# Design review: a minibinder against DnaK

A helical methionine lay at the heart of this site on the chaperone DnaK from Alphaproteobacteria, with binder phenylalanines gathered around it. All structures here were generated by a model, and the effects on binding were computed from them, not measured.

Target sequence: MDGKQAKVLENAEGTRTTPSVVAFGENDERLVGQSAKRQAVTNPENTLFAIKRLMGRKFEEKSVKKDIARVPFKIIKADSNDAWLESRGKKYSPSQISAFILQKMKETAEKYLGKKLQKL

Starting binder, 64 residues: ESEREREFKRAIQMVDPNYNPNSDEPVRFSGGLLLRFIPEDDDDDGDVYFDFIDEDGNTLRFEF

Computed backbone of the complex, before any changes:
Amino acid sequence: MDGKQAKVLENAEGTRTTPSVVAFGENDERLVGQSAKRQAVTNPENTLFAIKRLMGRKFEEKSVKKDIARVPFKIIKADSNDAWLESRGKKYSPSQISAFILQKMKETAEKYLGKKLQKL
Amino acid sequence: ESEREREFKRAIQMVDPNYNPNSDEPVRFSGGLLLRFIPEDDDDDGDVYFDFIDEDGNTLRFEF
Repeated sequence: MDGKQAKVLENAEGTRTTPSVVAFGENDERLVGQSAKRQAVTNPENTLFAIKRLMGRKFEEKSVKKDIARVPFKIIKADSNDAWLESRGKKYSPSQISAFILQKMKETAEKYLGKKLQKL
Repeated sequence: ESEREREFKRAIQMVDPNYNPNSDEPVRFSGGLLLRFIPEDDDDDGDVYFDFIDEDGNTLRFEF
């Protein structure tokens, strides 16, 4: 299958503008993408990344046990035994975190592609 | 369909409740942007991509 890039913009630009990172601040503040990444060093326990590795995984899986030992944020067991995340006392599924990222990607795409979206 | 793929489709549905996870058609957002979910290129180690496509076919691809 050939490329379908009739004036297609490459993923490298998208990756640079919306990293797959979510962070939670003290006052229910949620940061997504570059802003989350910028504060990762000073807020490591509440800066969530590499969520792709947790998608669809059970808490007791070997790959999840590795991540528990390696990441600074909390990976927890949900009632369904799925691997979930916790930040500032709140629990999130990997799907919920991914949805925050996807929404930001959508907003970035709207801005970059000269969007035709009516904001009002 | 893998558990990971299903979880990503669940994430898409949180962004657009009208999304049909059983359809191969791109998700249509208000304002004319389409989303195409590309769950894997090869195996379980593969990347996940989301393509956003405007009305002229211009595509911006994000790697998740």

The binder's first helix lay along target M55 and the stretch from S95 to Q103. Binder F52, F62 and F64 surrounded the methionine, M105, while binder T59 made a backbone hydrogen bond with target L9. Each candidate was made from the running best and compared with it.

## 1. F64Y

The binder's terminal F64 rested against target S98, I101 and M105, its backbone hydrogen-bonded to K52. F64Y ranked about the same and was not kept. Tyrosine added a hydrogen bond to target S98 and reached S20 but left M105, and binder T59 lost its backbone bond. Gains and losses may have cancelled.

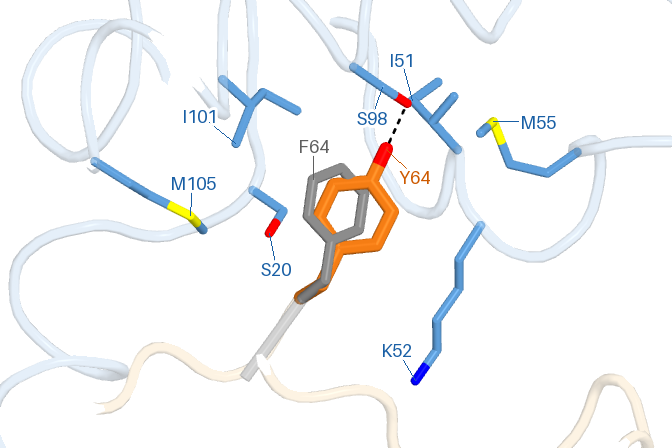
F64Y, with the old side chain gray, the new one orange and target residues, including S20, K52, S98 and M105, blue. The close-ups each come from a single predicted structure, whose polar contacts are dashed; the discussion ignores those that don't recur across predictions.

## 2. F8M + F62N

Binder F8 touched target K52 and M55, while F62 lay among G14, T18, M105, T108 and A109. F8M + F62N was predicted to bind far more weakly and was dropped. The binder shifted, M8 retaining only target M55 and N62 meeting just T17 and T18. Lost aromatic packing was a likely cause, though neither mutation was tested alone.

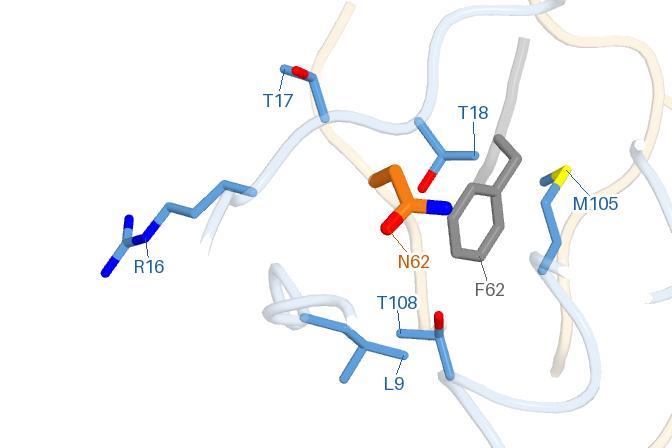
F62N near target T17, T18, M105 and T108, with the old binder laid onto the new pose.

## 3. F52D

F52D replaced a binder ring that contacted target M105, K106 and A109. The candidate ranked far lower and was discarded. It could not be placed reliably on the target, so its contacts were unknown. Burying a short carboxylate against largely nonpolar groups was probably costly.

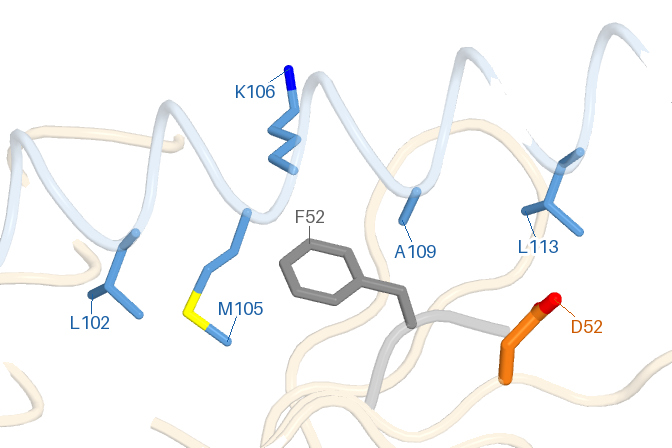
F52D with target M105, K106 and A109.

## 4. R61G

Binder R61 leaned on target N11. With R61G, predicted binding was much weaker, so arginine stayed. Glycine only grazed target L9, the pose moved, and binder T59 lost its backbone bond to L9. Glycine's flexibility may have loosened the strand carrying binder L60 and F62.

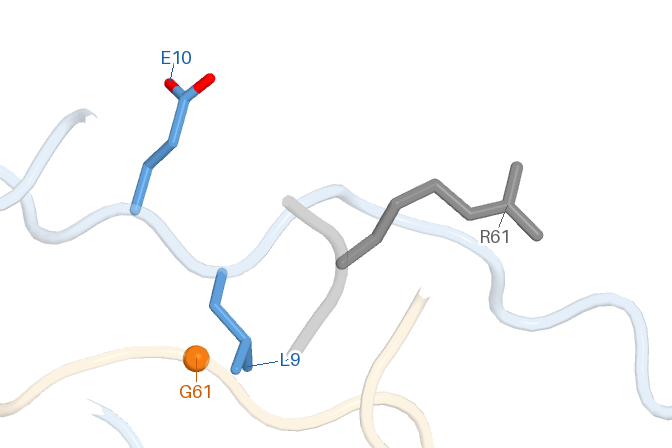
R61G beside target L9 and E10, with the old binder superimposed on the new pose.

## 5. L35Y

L35Y enlarged a binder side chain that touched target L102. The ranking hardly moved, and the mutation was set aside. Tyrosine made no consistent target contact, while binder L33 gained target L113. The original leucine contact appeared dispensable.

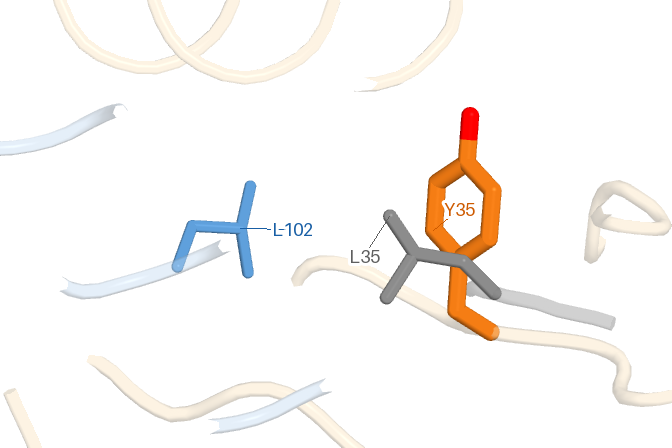
L35Y and target L102.

## 6. L35K + F62M

L35K + F62M changed the binder leucine on target L102 and the ring spanning target G14, T18, M105, T108 and A109. It ranked far lower and was not kept. Binder K35 had no stable partner, and M62 held target M105, T108 and A109 but lost G14 and T18. Since L35Y had been tolerated, losing the ring was a plausible cause, although the new charge could also have contributed.

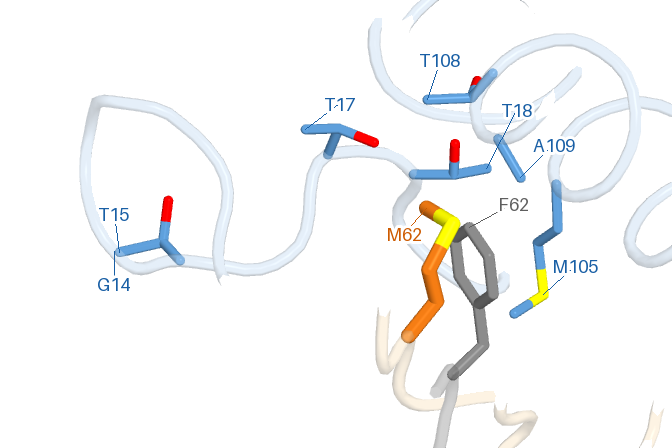
F62M among target G14, T18, M105, T108 and A109.

## 7. S30D + G31S

In a binder loop, S30 and G31 only brushed target L117 and K116, respectively. S30D + G31S was predicted to bind more tightly and became the running best. Binder S31 lay against target E110 and hydrogen-bonded to it, D30 had no regular contact, and the backbone of binder E63 gained a bond to target T15. A hydroxyl meeting a carboxylate could explain the gain, but the mutations were not separated.

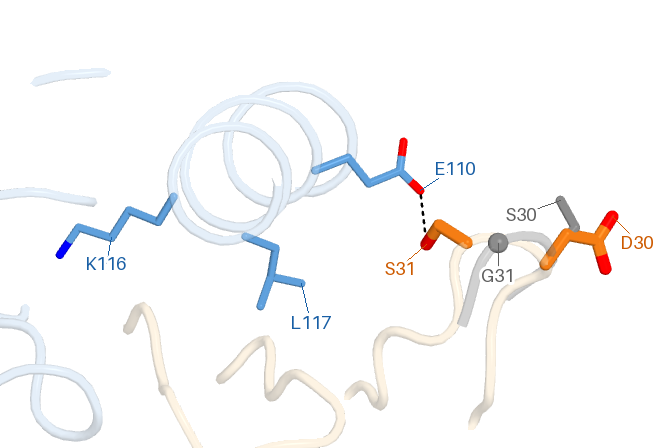
S30D + G31S with target E110, K116 and L117.

## 8. R10H + L60K

Binder R10 now skimmed target S95, and L60 contacted G14, A109 and Y112. R10H + L60K ranked about level with the running best and was not adopted. H10 settled against target S95 and K60 retained A109 and Y112, though binder E63 lost its bond to T15. Lysine's hydrocarbon stem may have stood in for leucine.

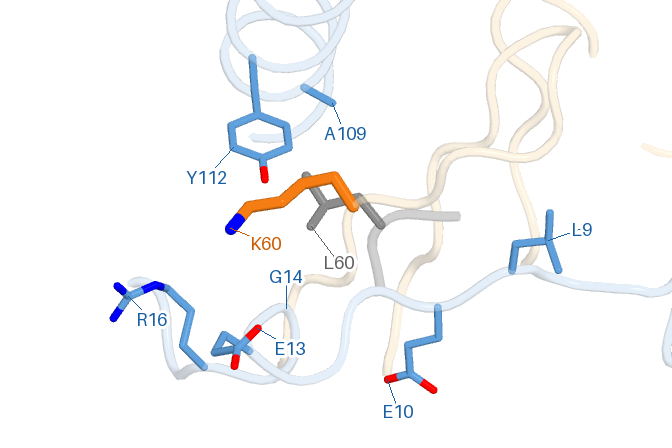
L60K near target E13, G14, A109 and Y112.

## 9. E7D + L60N

Binder E7 touched target M55 and G56 and hydrogen-bonded to S95, while L60 lay on G14, A109 and Y112. E7D + L60N left predicted binding essentially unchanged and was not kept. D7 retained target M55 and the backbone bond to S95, and bonded to the G56 backbone. N60 scarcely reached target Y112, suggesting that packing there was either secondary or compensated.

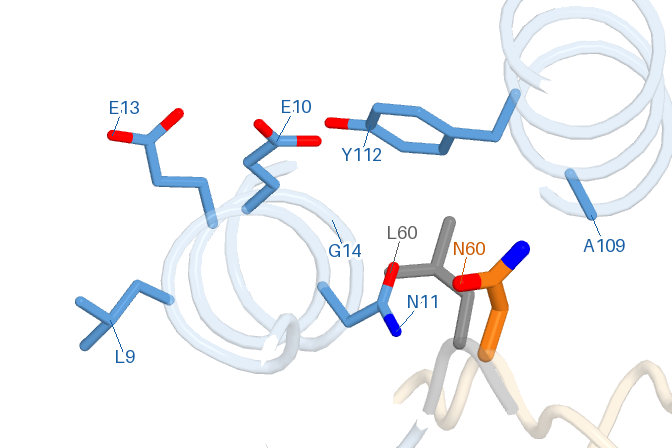
L60N near target L9, G14, A109 and Y112.

## 10. F29L

F29L trimmed a binder side chain resting on target K106. This candidate ranked higher and became the running best, with S30D + G31S carried along. Leucine touched the same lysine, so the contacts did not explain the gain.

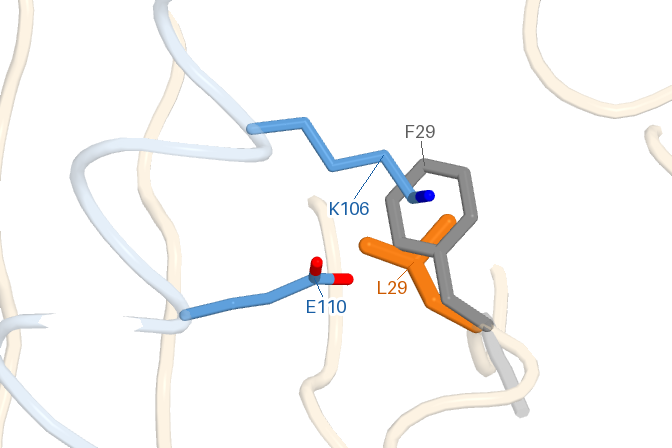
F29L beside target K106 and E110.

## 11. E5R

E5R reversed the charge of a binder helix residue with no persistent target contact. It ranked about the same and was left behind. Arginine found no partner either, which probably explained the tolerance. Elsewhere, binder D47 lost its salt bridge to target K52, and binder V48 came against that lysine.

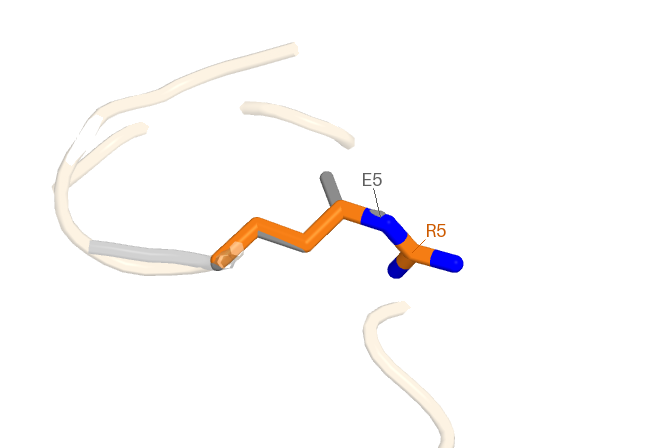
E5R, with no target residue close enough to draw.

## 12. L29R + D51H

Binder L29 lay on target K106, whereas D51 had no regular target partner. Predicted binding fell sharply with L29R + D51H, and the pair was discarded. Neither new residue engaged the target consistently. Arginine may have been unwelcome beside the positive K106, but an effect of D51H on the binder's sheet could not be excluded.

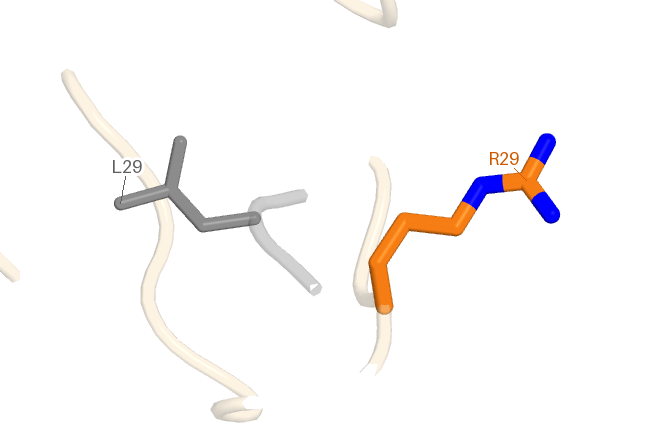
L29R, with the old binder laid onto the new pose and no target residue near enough to draw.

## 13. R4Y + F50Q

Binder R4 contacted target M55, and F50 sat against L102. R4Y + F50Q ranked far below the running best and was dropped. Y4 met target K52 and M55, and Q50 met L102 and M105, but the pose shifted and binder I12 left L102. A polar amide may have suited that hydrophobic patch poorly, although its effect could not be separated from that of R4Y.

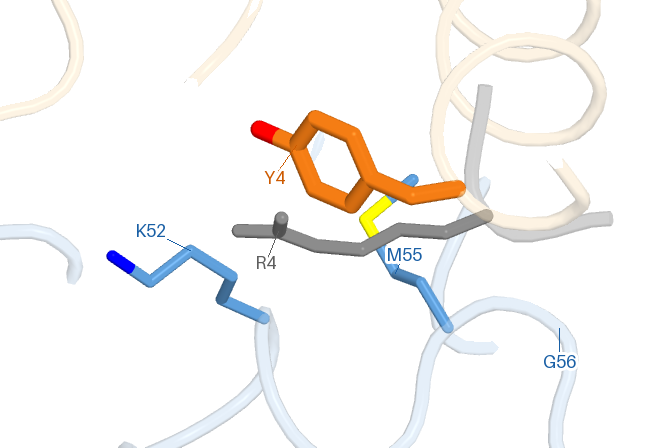
R4Y with target K52, M55 and G56.

## 14. P39M

Binder P39, in the second strand, made no lasting target contact. P39M was predicted to bind about as tightly and was not retained. Methionine also stayed out of the interface, which may explain the indifference. Binder F64 nevertheless lost target M105 and its backbone bond to K52, and the binder's D47 salt bridge disappeared.

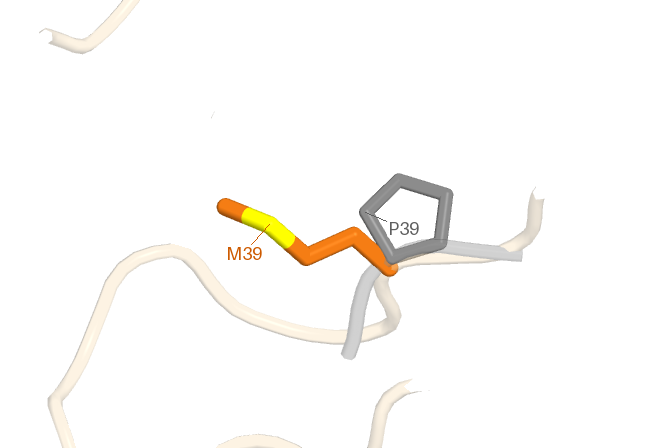
P39M, with no target residue within drawing range.

## 15. F8V

F8V shortened the binder side chain lying across target K52 and M55. The candidate was predicted to bind more weakly, so phenylalanine stayed. Valine reached only M55, binder F64 traded target M105 for packing against K52 and M55, and binder T59 lost its bond to L9. The large ring probably filled space that valine could not, consistent with the earlier loss of K52 contact by binder M8.

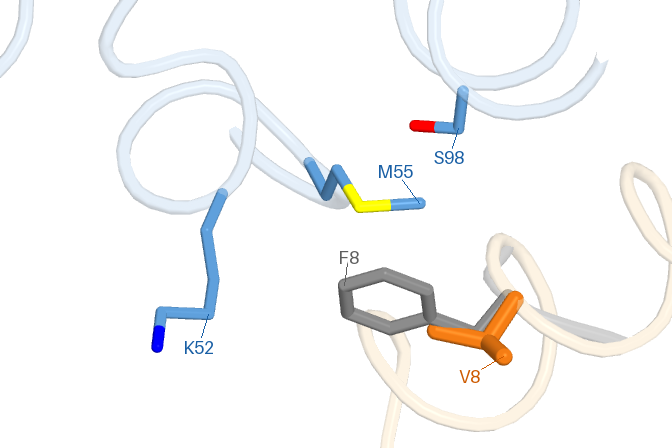
F8V near target K52, M55 and S98.

## 16. D47P

D47P removed the binder loop carboxylate that formed a salt bridge with target K52. The ranking held roughly steady, and the running best stood. Proline made only glancing contact with K52, while binder F64 moved against that lysine and off M105. The salt bridge apparently contributed little, as is common when water competes for both charges.

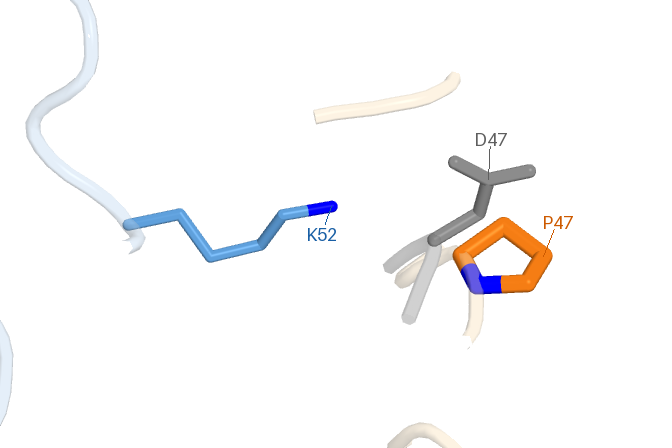
D47P beside target K52.

## 17. F64H

F64H altered the binder's last residue, which touched target S98, I101 and M105 and bonded through its backbone to K52. It ranked far lower and was not kept. Histidine only skimmed target T17, T18 and P19, and in the shifted pose binder S31 lost its bond to E110. Given that tyrosine had been tolerated, this pocket seemed to prefer a larger, more hydrophobic ring than histidine's.

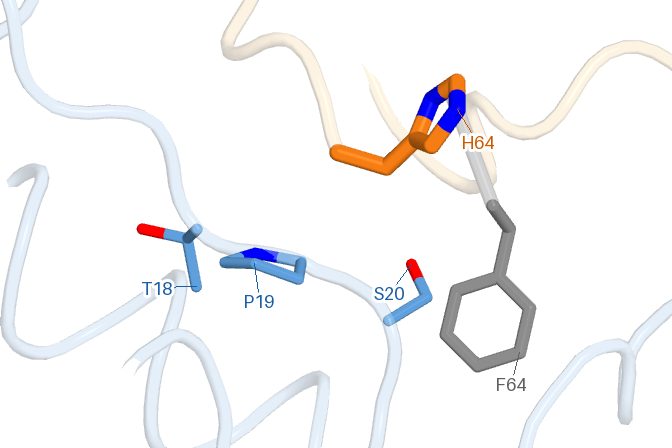
F64H near target T18, P19 and S20, with the old binder overlaid on the new pose.

## The resulting design

The overall best was candidate 10, which carried F29L + S30D + G31S. It ranked higher than the starting binder, and its interface was predicted with confidence.

Final sequence: ESEREREFKRAIQMVDPNYNPNSDEPVRLDSGLLLRFIPEDDDDDGDVYFDFIDEDGNTLRFEF

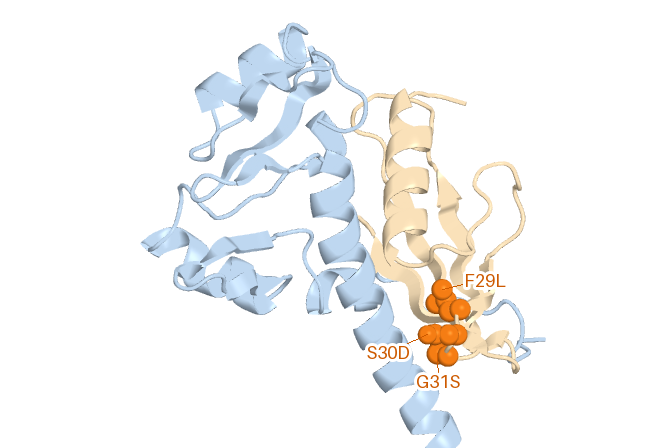
The final complex, with the target pale blue, the binder pale orange and the side chains of F29L + S30D + G31S as orange spheres.

## What this target wants from a binder

The predictions favored large hydrophobic rings around target M105 and the neighboring K52 and M55. Single mutations supported binder F8, F52 and F64, with tyrosine an acceptable alternative at 64. The case for binder F50 on target L102, and for F62 bridging target T18 and M105, rested on paired mutations. Binder A11, I12, M14 and V15 also lined the interface but were never varied.

At the rim, the predictions preferred leucine at binder position 29 against target K106, and the binder pair D30 and S31, whose serine hydrogen-bonded to target E110. Binder positions 5, 7, 10, 39, 47 and 60 accepted the replacements tried, and position 35 accepted tyrosine, all without clear benefit.

The changes to avoid, by these predictions, were smaller or much more polar side chains in the aromatic core, glycine at binder position 61 in the strand bonded to target L9, and possibly a positive charge facing target K106.